# Nanobody replacements against an XRE family transcriptional regulator

The target is an XRE family transcriptional regulator from Bacteroidota.

Target sequence: MESPSHLRHIGAMVKQAREYRGLSQEKLAENAALRRATIVDIELGKTNFEINTLVRIASALNFYLDVNLTPAD

Starting nanobody, numbered sequentially along the chain: QVKLEESGGGSVQAGGSLRLSCAASGHTVEDYTTGWFRQVPGKEREGVARINTGGTNTWYADSVRDRFTISQDNAKNTVYLQMNSLKLEDTAIYYCTLSFSGGGWPYISLGVWGQGTQVTVSS

All structures and binding outcomes here are computational estimates, and none has been measured.

## CDR1, CDR3 and the target's helical face

Design 1. Binder V29 rests against target Y20, G104 grazes target H9, and L110 sits among target M13, A58, F63 and L65. Is predicted binding enhanced by V29->L, G104->Y and L110->R?

Prediction: No, greatly diminished. No reliable pose emerges. Burying a charged arginine in a hydrophobic patch is a likely cause, though that replacement is not tested alone.

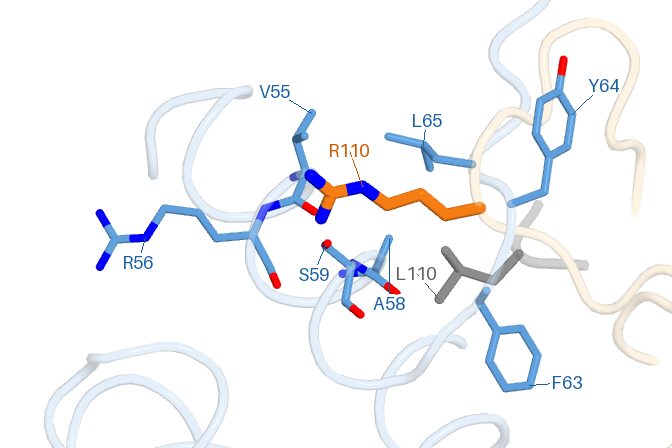
L110->R laid onto the parent's pose near target A58, F63 and L65, with the old side chain gray, the new one orange and target residues blue. In every panel, a dashed line is a polar contact in that particular model; a bond that most other predictions lack is treated as absent in the text.

Design 2. Binder V29 lies on target Y20, while E30 and G104 skim target Q16 and H9, respectively. After V29->R, E30->G and G104->K, is the nanobody expected to bind more or less avidly?

Prediction: More avidly, it seems, and this becomes the parent. The new residues make little contact, but binder W105 now meets target T70 and A72, and binder Y107 leans on target N68. The benefit may come indirectly, through loop positioning.

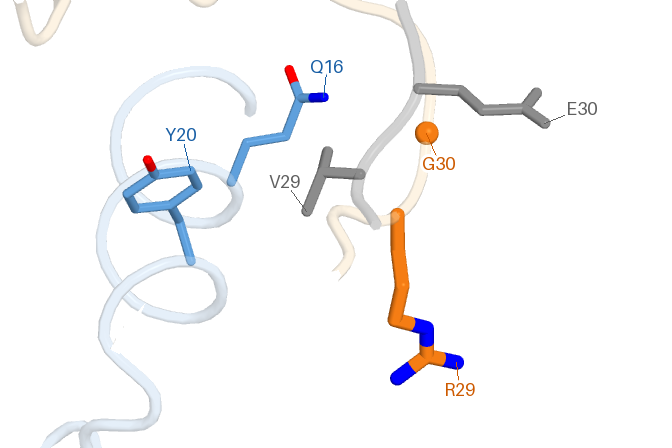
V29->R and E30->G beside target Q16 and Y20.

Design 3. Binder R29 grazes target Q16, D31 makes a backbone hydrogen bond to it, and T97 brushes target Y64. Is modelled binding better after R29->K, D31->T and T97->A, or not?

Prediction: It is worse. Binder K29 and T31 both make backbone hydrogen bonds to target Q16, while A97 has no stable contact and L110 leaves target V14. These small shifts do not clearly explain the decline.

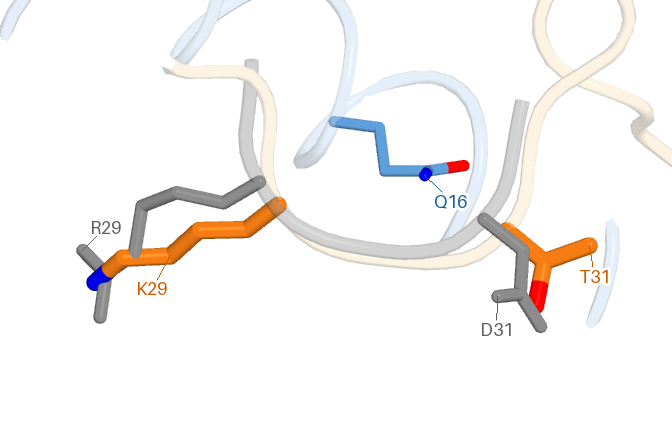
D31->T and R29->K beside target Q16.

## CDR3 along the target's strand

Design 4. Binder D31 and G111 make backbone hydrogen bonds with target Q16 and Y64, respectively. Does the design with D31->N and G111->T lose predicted affinity?

Prediction: No, affinity is roughly preserved, and the parent stays. Both bonds persist, and binder T111 adds a hydrogen bond to target D66 without a clear net benefit. Binder L110 again leaves target V14, so that contact seems dispensable.

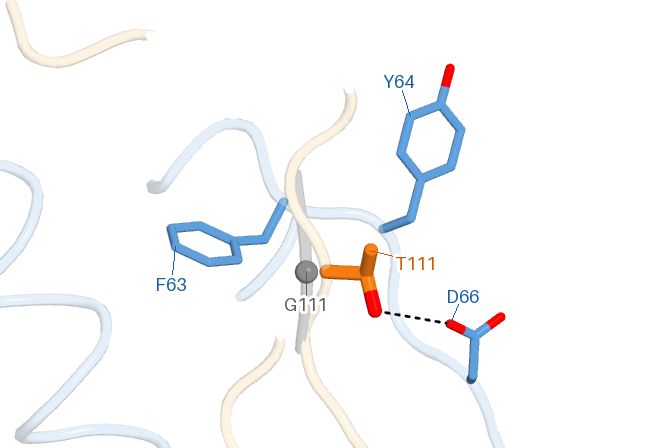
G111->T beside target F63, Y64 and D66.

Design 5. Binder G30 skims target Q16, Y107 packs against target N68 and pairs with its backbone, and G111 pairs with target Y64. Do G30->S, Y107->P and G111->S raise, lower or preserve computed binding?

Prediction: They lower it sharply. Binder P107 and S111 keep the old contacts, S111 adds a hydrogen bond to target D66, and S30 has no lasting partner. The contacts leave so large a loss unexplained.

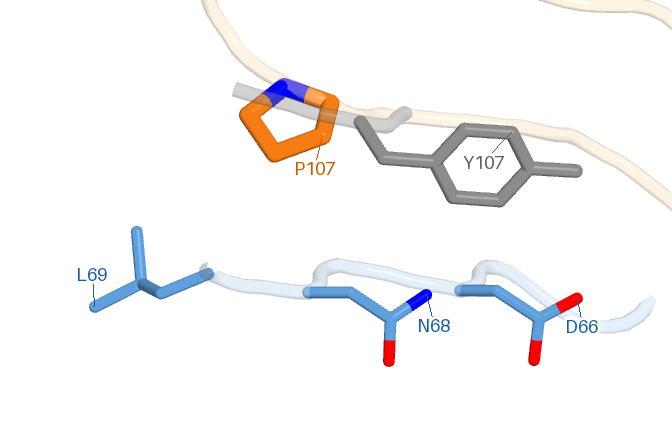
Y107->P beside target D66, N68 and L69.

Design 6. Binder R29 and G103 graze target Q16 and H9, respectively; P106 rests on target L69, and I108 on target I10, M13 and V67. Is predicted binding enhanced by R29->Y, G103->A, P106->S and I108->V?

Prediction: No, diminished. Binder Y29 gains a backbone bond to target Q16, and A103 meets target H9. However, S106 disengages, V108 misses target I10, and W105 leaves target T70 and A72. The lost packing may outweigh the gains.

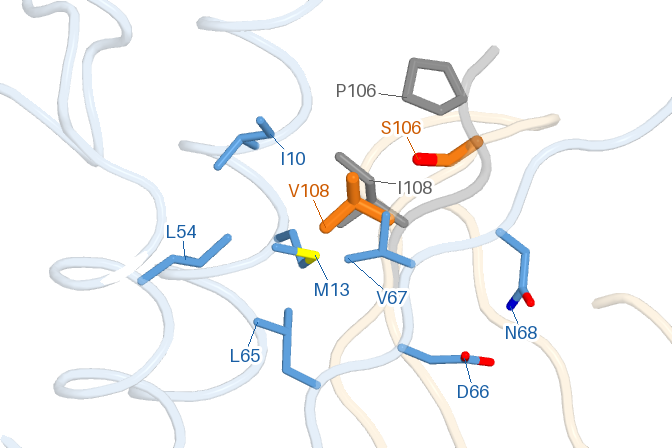
I108->V and P106->S with target I10, M13, V67 and N68.

Design 7. Binder S109 and G111 pair backbone to backbone with target D66 and Y64. After S109->W and G111->V, is the nanobody expected to bind more or less avidly?

Prediction: Less avidly, it seems. Both pairings survive and V111 packs against target Y64, but W109 gains nothing. A bulky ring may suit the acidic target D66 less well than a small polar serine does.

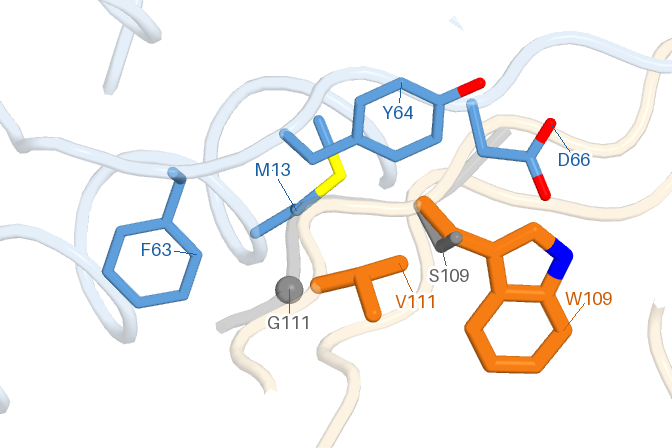
S109->W and G111->V near target Y64 and D66.

Design 8. Binder F100 nestles among target Q16, A17, Y20 and F63, and G102 skims target H6, H9, I10 and M13. Binder S109 and G111 pair with the target strand. Is modelled binding better after F100->N, G102->P, S109->T and G111->A, or not?

Prediction: It is far worse, with no dependable pose. Plausibly, polar asparagine cannot replace the phenyl ring's packing, or proline distorts the loop; the four effects cannot be separated.

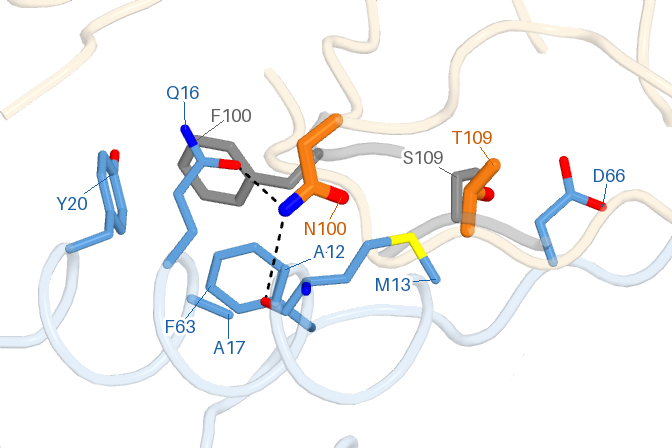
F100->N and S109->T with target Q16, A17, Y20, F63 and D66.

Design 9. Binder S101 brushes target H9 and M13, and Y107 both pairs with and leans on target N68. Does the design with S101->L and Y107->F lose predicted affinity?

Prediction: Yes, affinity is lost. Binder L101 adds no packing, F107 keeps only the backbone bond, and W105 leaves target T70 and A72. The extra hydrophobicity apparently finds little to cover.

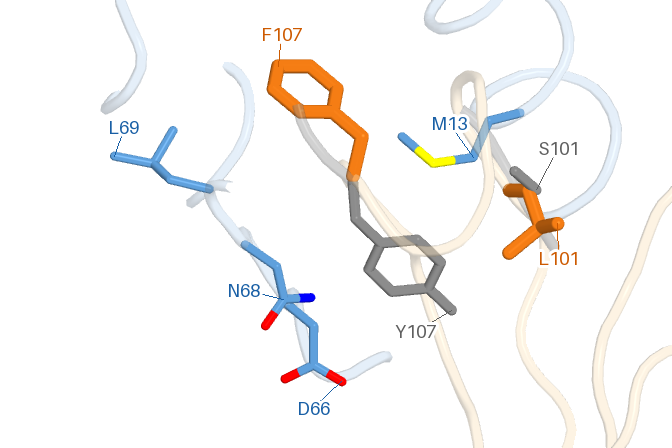
Y107->F and S101->L with target M13, D66 and N68.

Design 10. Binder T33 has no stable target contact, L110 sits among target M13, V14, A58, F63 and L65, and G111 pairs with target Y64. Do T33->N, L110->I and G111->T raise, lower or preserve computed binding?

Prediction: They lower it greatly, leaving no trustworthy pose. Since design 4 tolerates T111, suspicion falls on the other two. Isoleucine branches nearer the backbone than leucine and may fit the patch poorly.

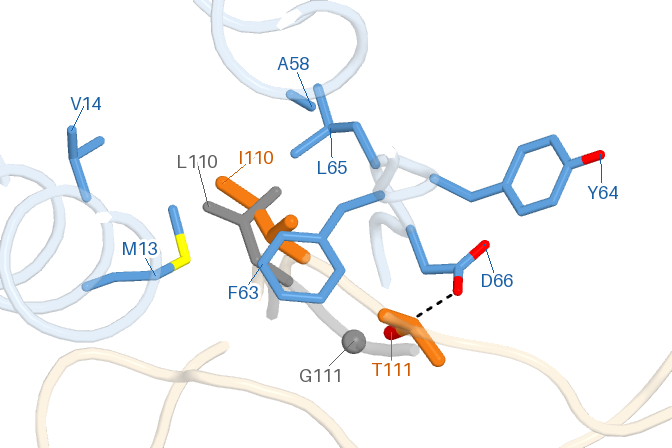
L110->I and G111->T among target M13, A58, F63, Y64 and L65.

Design 11. Binder T34 makes no regular target contact, S101 grazes target H9 and M13, Y107 pairs with and rests on target N68, and G111 pairs with target Y64. Is predicted binding enhanced by T34->M, S101->G, Y107->P and G111->T?

Prediction: Yes, enhanced, and this becomes the parent. The pairings hold, and T111 hydrogen-bonds to target D66. Binder K3 gains a backbone bond to target Y20, H27 meets target E19, and P106 meets target H6, although W105 and I108 shed some packing. Because P107 also appears in design 5, its effect probably depends on context; flexible G101 may help the loop accommodate it.

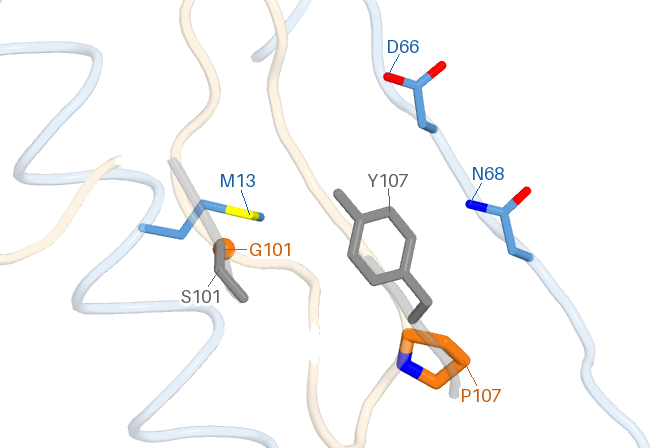
Y107->P and S101->G with target M13, D66 and N68.

## The loops against the target's N-terminal helix

Design 12. Binder G101 skims target M13 and Q16, and S109 pairs with target D66. After G101->A and S109->N, is the nanobody expected to bind more or less avidly?

Prediction: Much less avidly, it seems. Binder N109 keeps the pairing and A101 makes only glancing contact, but K3, H27 and P106 lose the contacts just gained. This arrangement may need glycine's backbone freedom at 101, though N109 could also contribute.

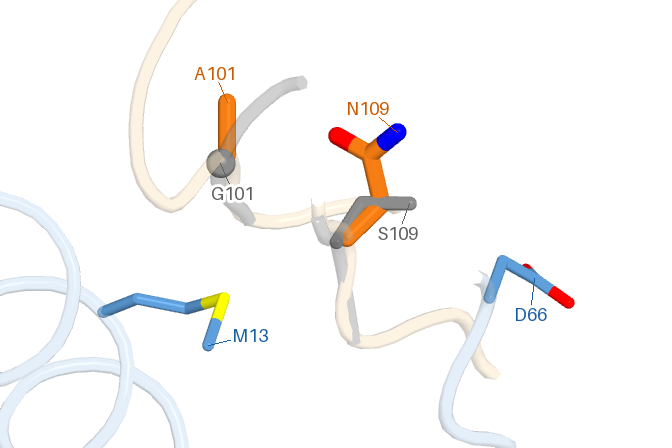
S109->N and G101->A with target M13 and D66.

Design 13. Binder L98 brushes target Y20, F100 lies against target M13, Q16, A17, Y20 and F63, and L110 against target M13, A58, F63 and L65. Is modelled binding better after L98->I, F100->A and L110->I, or not?

Prediction: It is much worse, and no pose is convincing. Removing the ring and reshaping L110 probably disrupts the hydrophobic centre, consistent with designs 8 and 10.

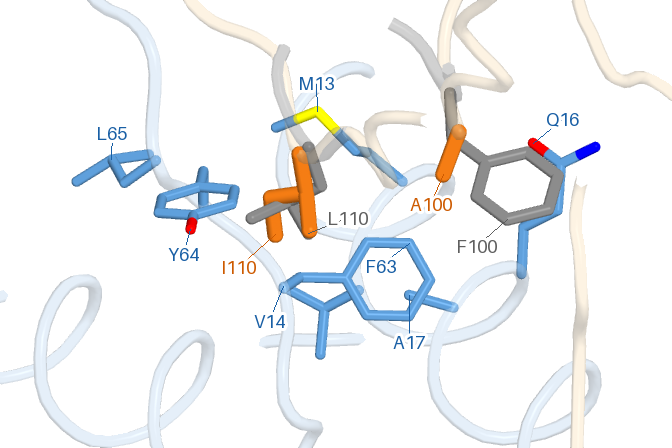
L110->I and F100->A among target M13, A17, F63 and L65.

Design 14. Binder G26 grazes target Y20, and D31 has a backbone bond to target Q16. Binder P106 covers target H6, H9 and I10, while P107 pairs with and rests on target N68. Does the design with G26->K, D31->L, P106->N and P107->G lose predicted affinity?

Prediction: Yes, affinity is lost. Binder K26 packs against target Y20 and both backbone bonds remain, but N106 and G107 lose the prolines' packing. The rings likely supply both nonpolar surface and stiffness.

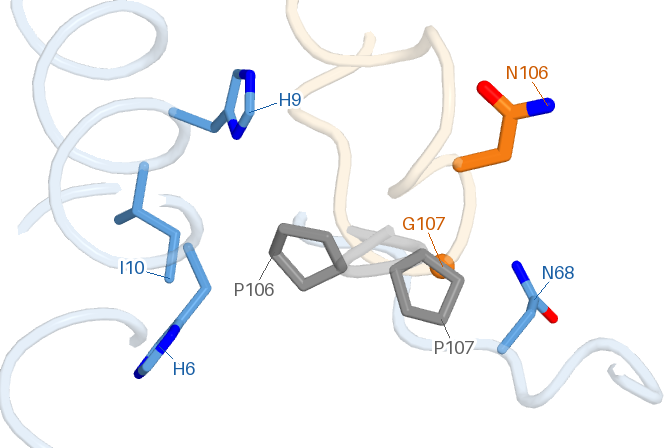
P107->G and P106->N with target H6, H9, I10 and N68.

Design 15. Binder I108 lies on target M13 and V67, and S109 pairs with target D66. Do I108->L and S109->L raise, lower or preserve computed binding?

Prediction: They lower it steeply. Local contacts persist and L108 even reaches target I10, yet binder K3 loses its bond to target Y20 and P106 leaves target H6. The altered shapes may shift how the nanobody sits.

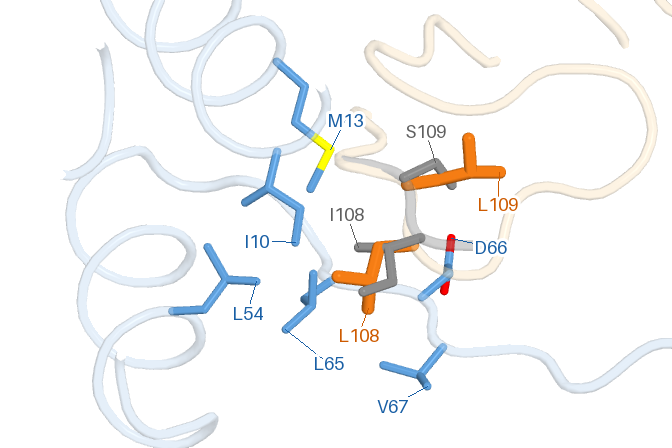
I108->L and S109->L near target I10, M13, D66 and V67.

Design 16. Binder T28 leans on target Y20, and P107 packs and pairs with target N68. Is predicted binding enhanced by T28->S and P107->G?

Prediction: No, strongly diminished. Binder S28 merely grazes target Q16, G107 retains only the backbone bond, and K3 and H27 lose their holds on target Y20 and E19. Trimming nonpolar atoms may loosen both loops.

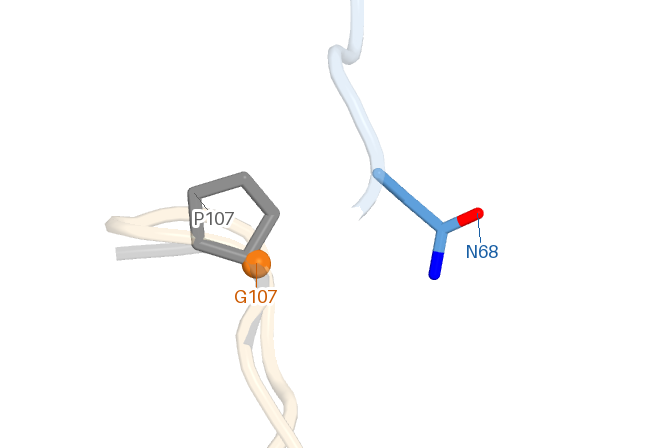
P107->G beside target N68.

Design 17. Binder R29 has a backbone bond to target Q16, G101 skims target M13 and Q16, and W105 rests on target H6. After R29->Y, G101->R and W105->H, is the nanobody expected to bind more or less avidly?

Prediction: Far less avidly, it seems. Binder Y29 loses the bond, and R101 and H105 find no stable partner. Binder K3, H27 and P106 lose the same contacts as in design 12, again suggesting that this parent favors glycine at 101.

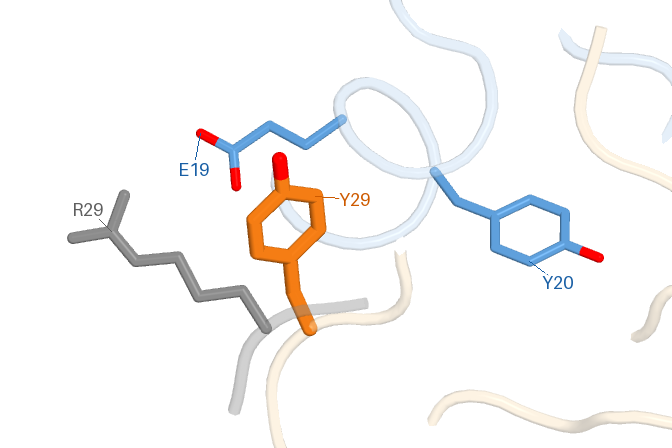
R29->Y beside target E19 and Y20.

Design 18. Binder N52, in CDR2, has no lasting target contact, and W105 lies against target H6. Is modelled binding better after N52->R and W105->G, or not?

Prediction: Better, yes, and both replacements are kept. Binder R52 has no stable contact either, G105 only brushes target H9, and V112 now packs against target Y20. Glycine may ease the turn before the prolines, but neither replacement is isolated and the contacts explain little.

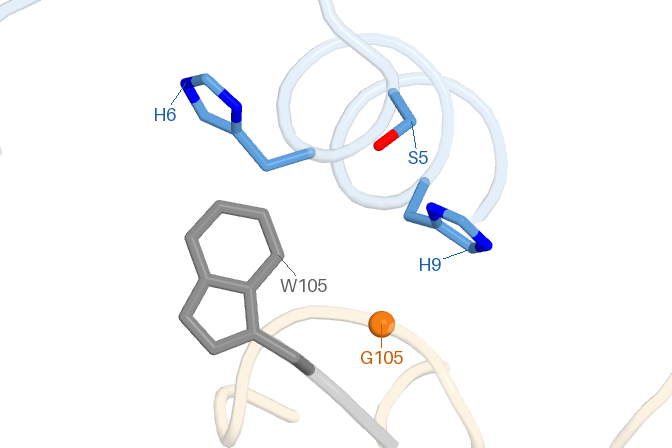
W105->G near target S5, H6 and H9.

## The whole interface

Design 18 is the best overall, with a confidently modelled interface and far better predicted binding than the start. It carries V29->R, E30->G, T34->M, N52->R, S101->G, G104->K, W105->G, Y107->P and G111->T.

Final sequence: QVKLEESGGGSVQAGGSLRLSCAASGHTRGDYTMGWFRQVPGKEREGVARIRTGGTNTWYADSVRDRFTISQDNAKNTVYLQMNSLKLEDTAIYYCTLSFGGGKGPPISLTVWGQGTQVTVSS

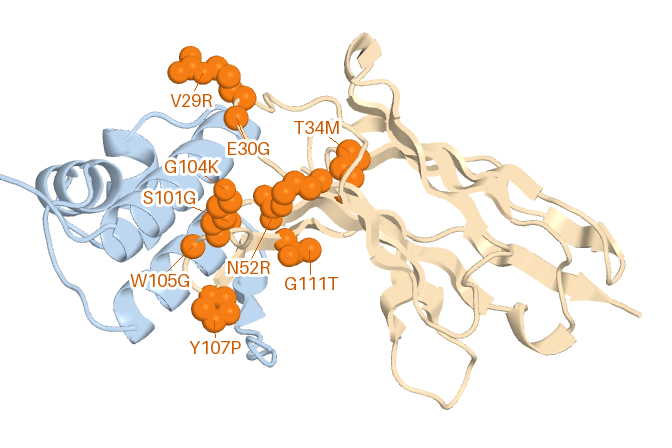
The final complex, with the target pale blue, the binder pale orange and side chains that differ from the start as orange spheres.

The predictions favor a hydrophobic CDR3 centre: aromatic F100 against target Q16, A17, Y20 and F63, leucine at 110 against target M13, A58, F63 and L65, and isoleucine at 108 against target M13 and V67. Binder positions 107, 109 and 111 pair through the backbone with target N68, D66 and Y64. Small serine is favored at 109, and threonine at 111 can add a hydrogen bond to target D66.

Around this centre, they favor binder prolines at 106 and 107 together with glycines at 101 and 105. In CDR1, H27 and T28 lie against target E19 and Y20, while positions 29 and 31 make backbone bonds to target Q16.

They disfavor designs that shrink F100, put charge or different branching at 110, alter I108, enlarge S109, or remove the prolines or G101 once these are combined. Every design changes several residues, so each of these preferences remains an inference.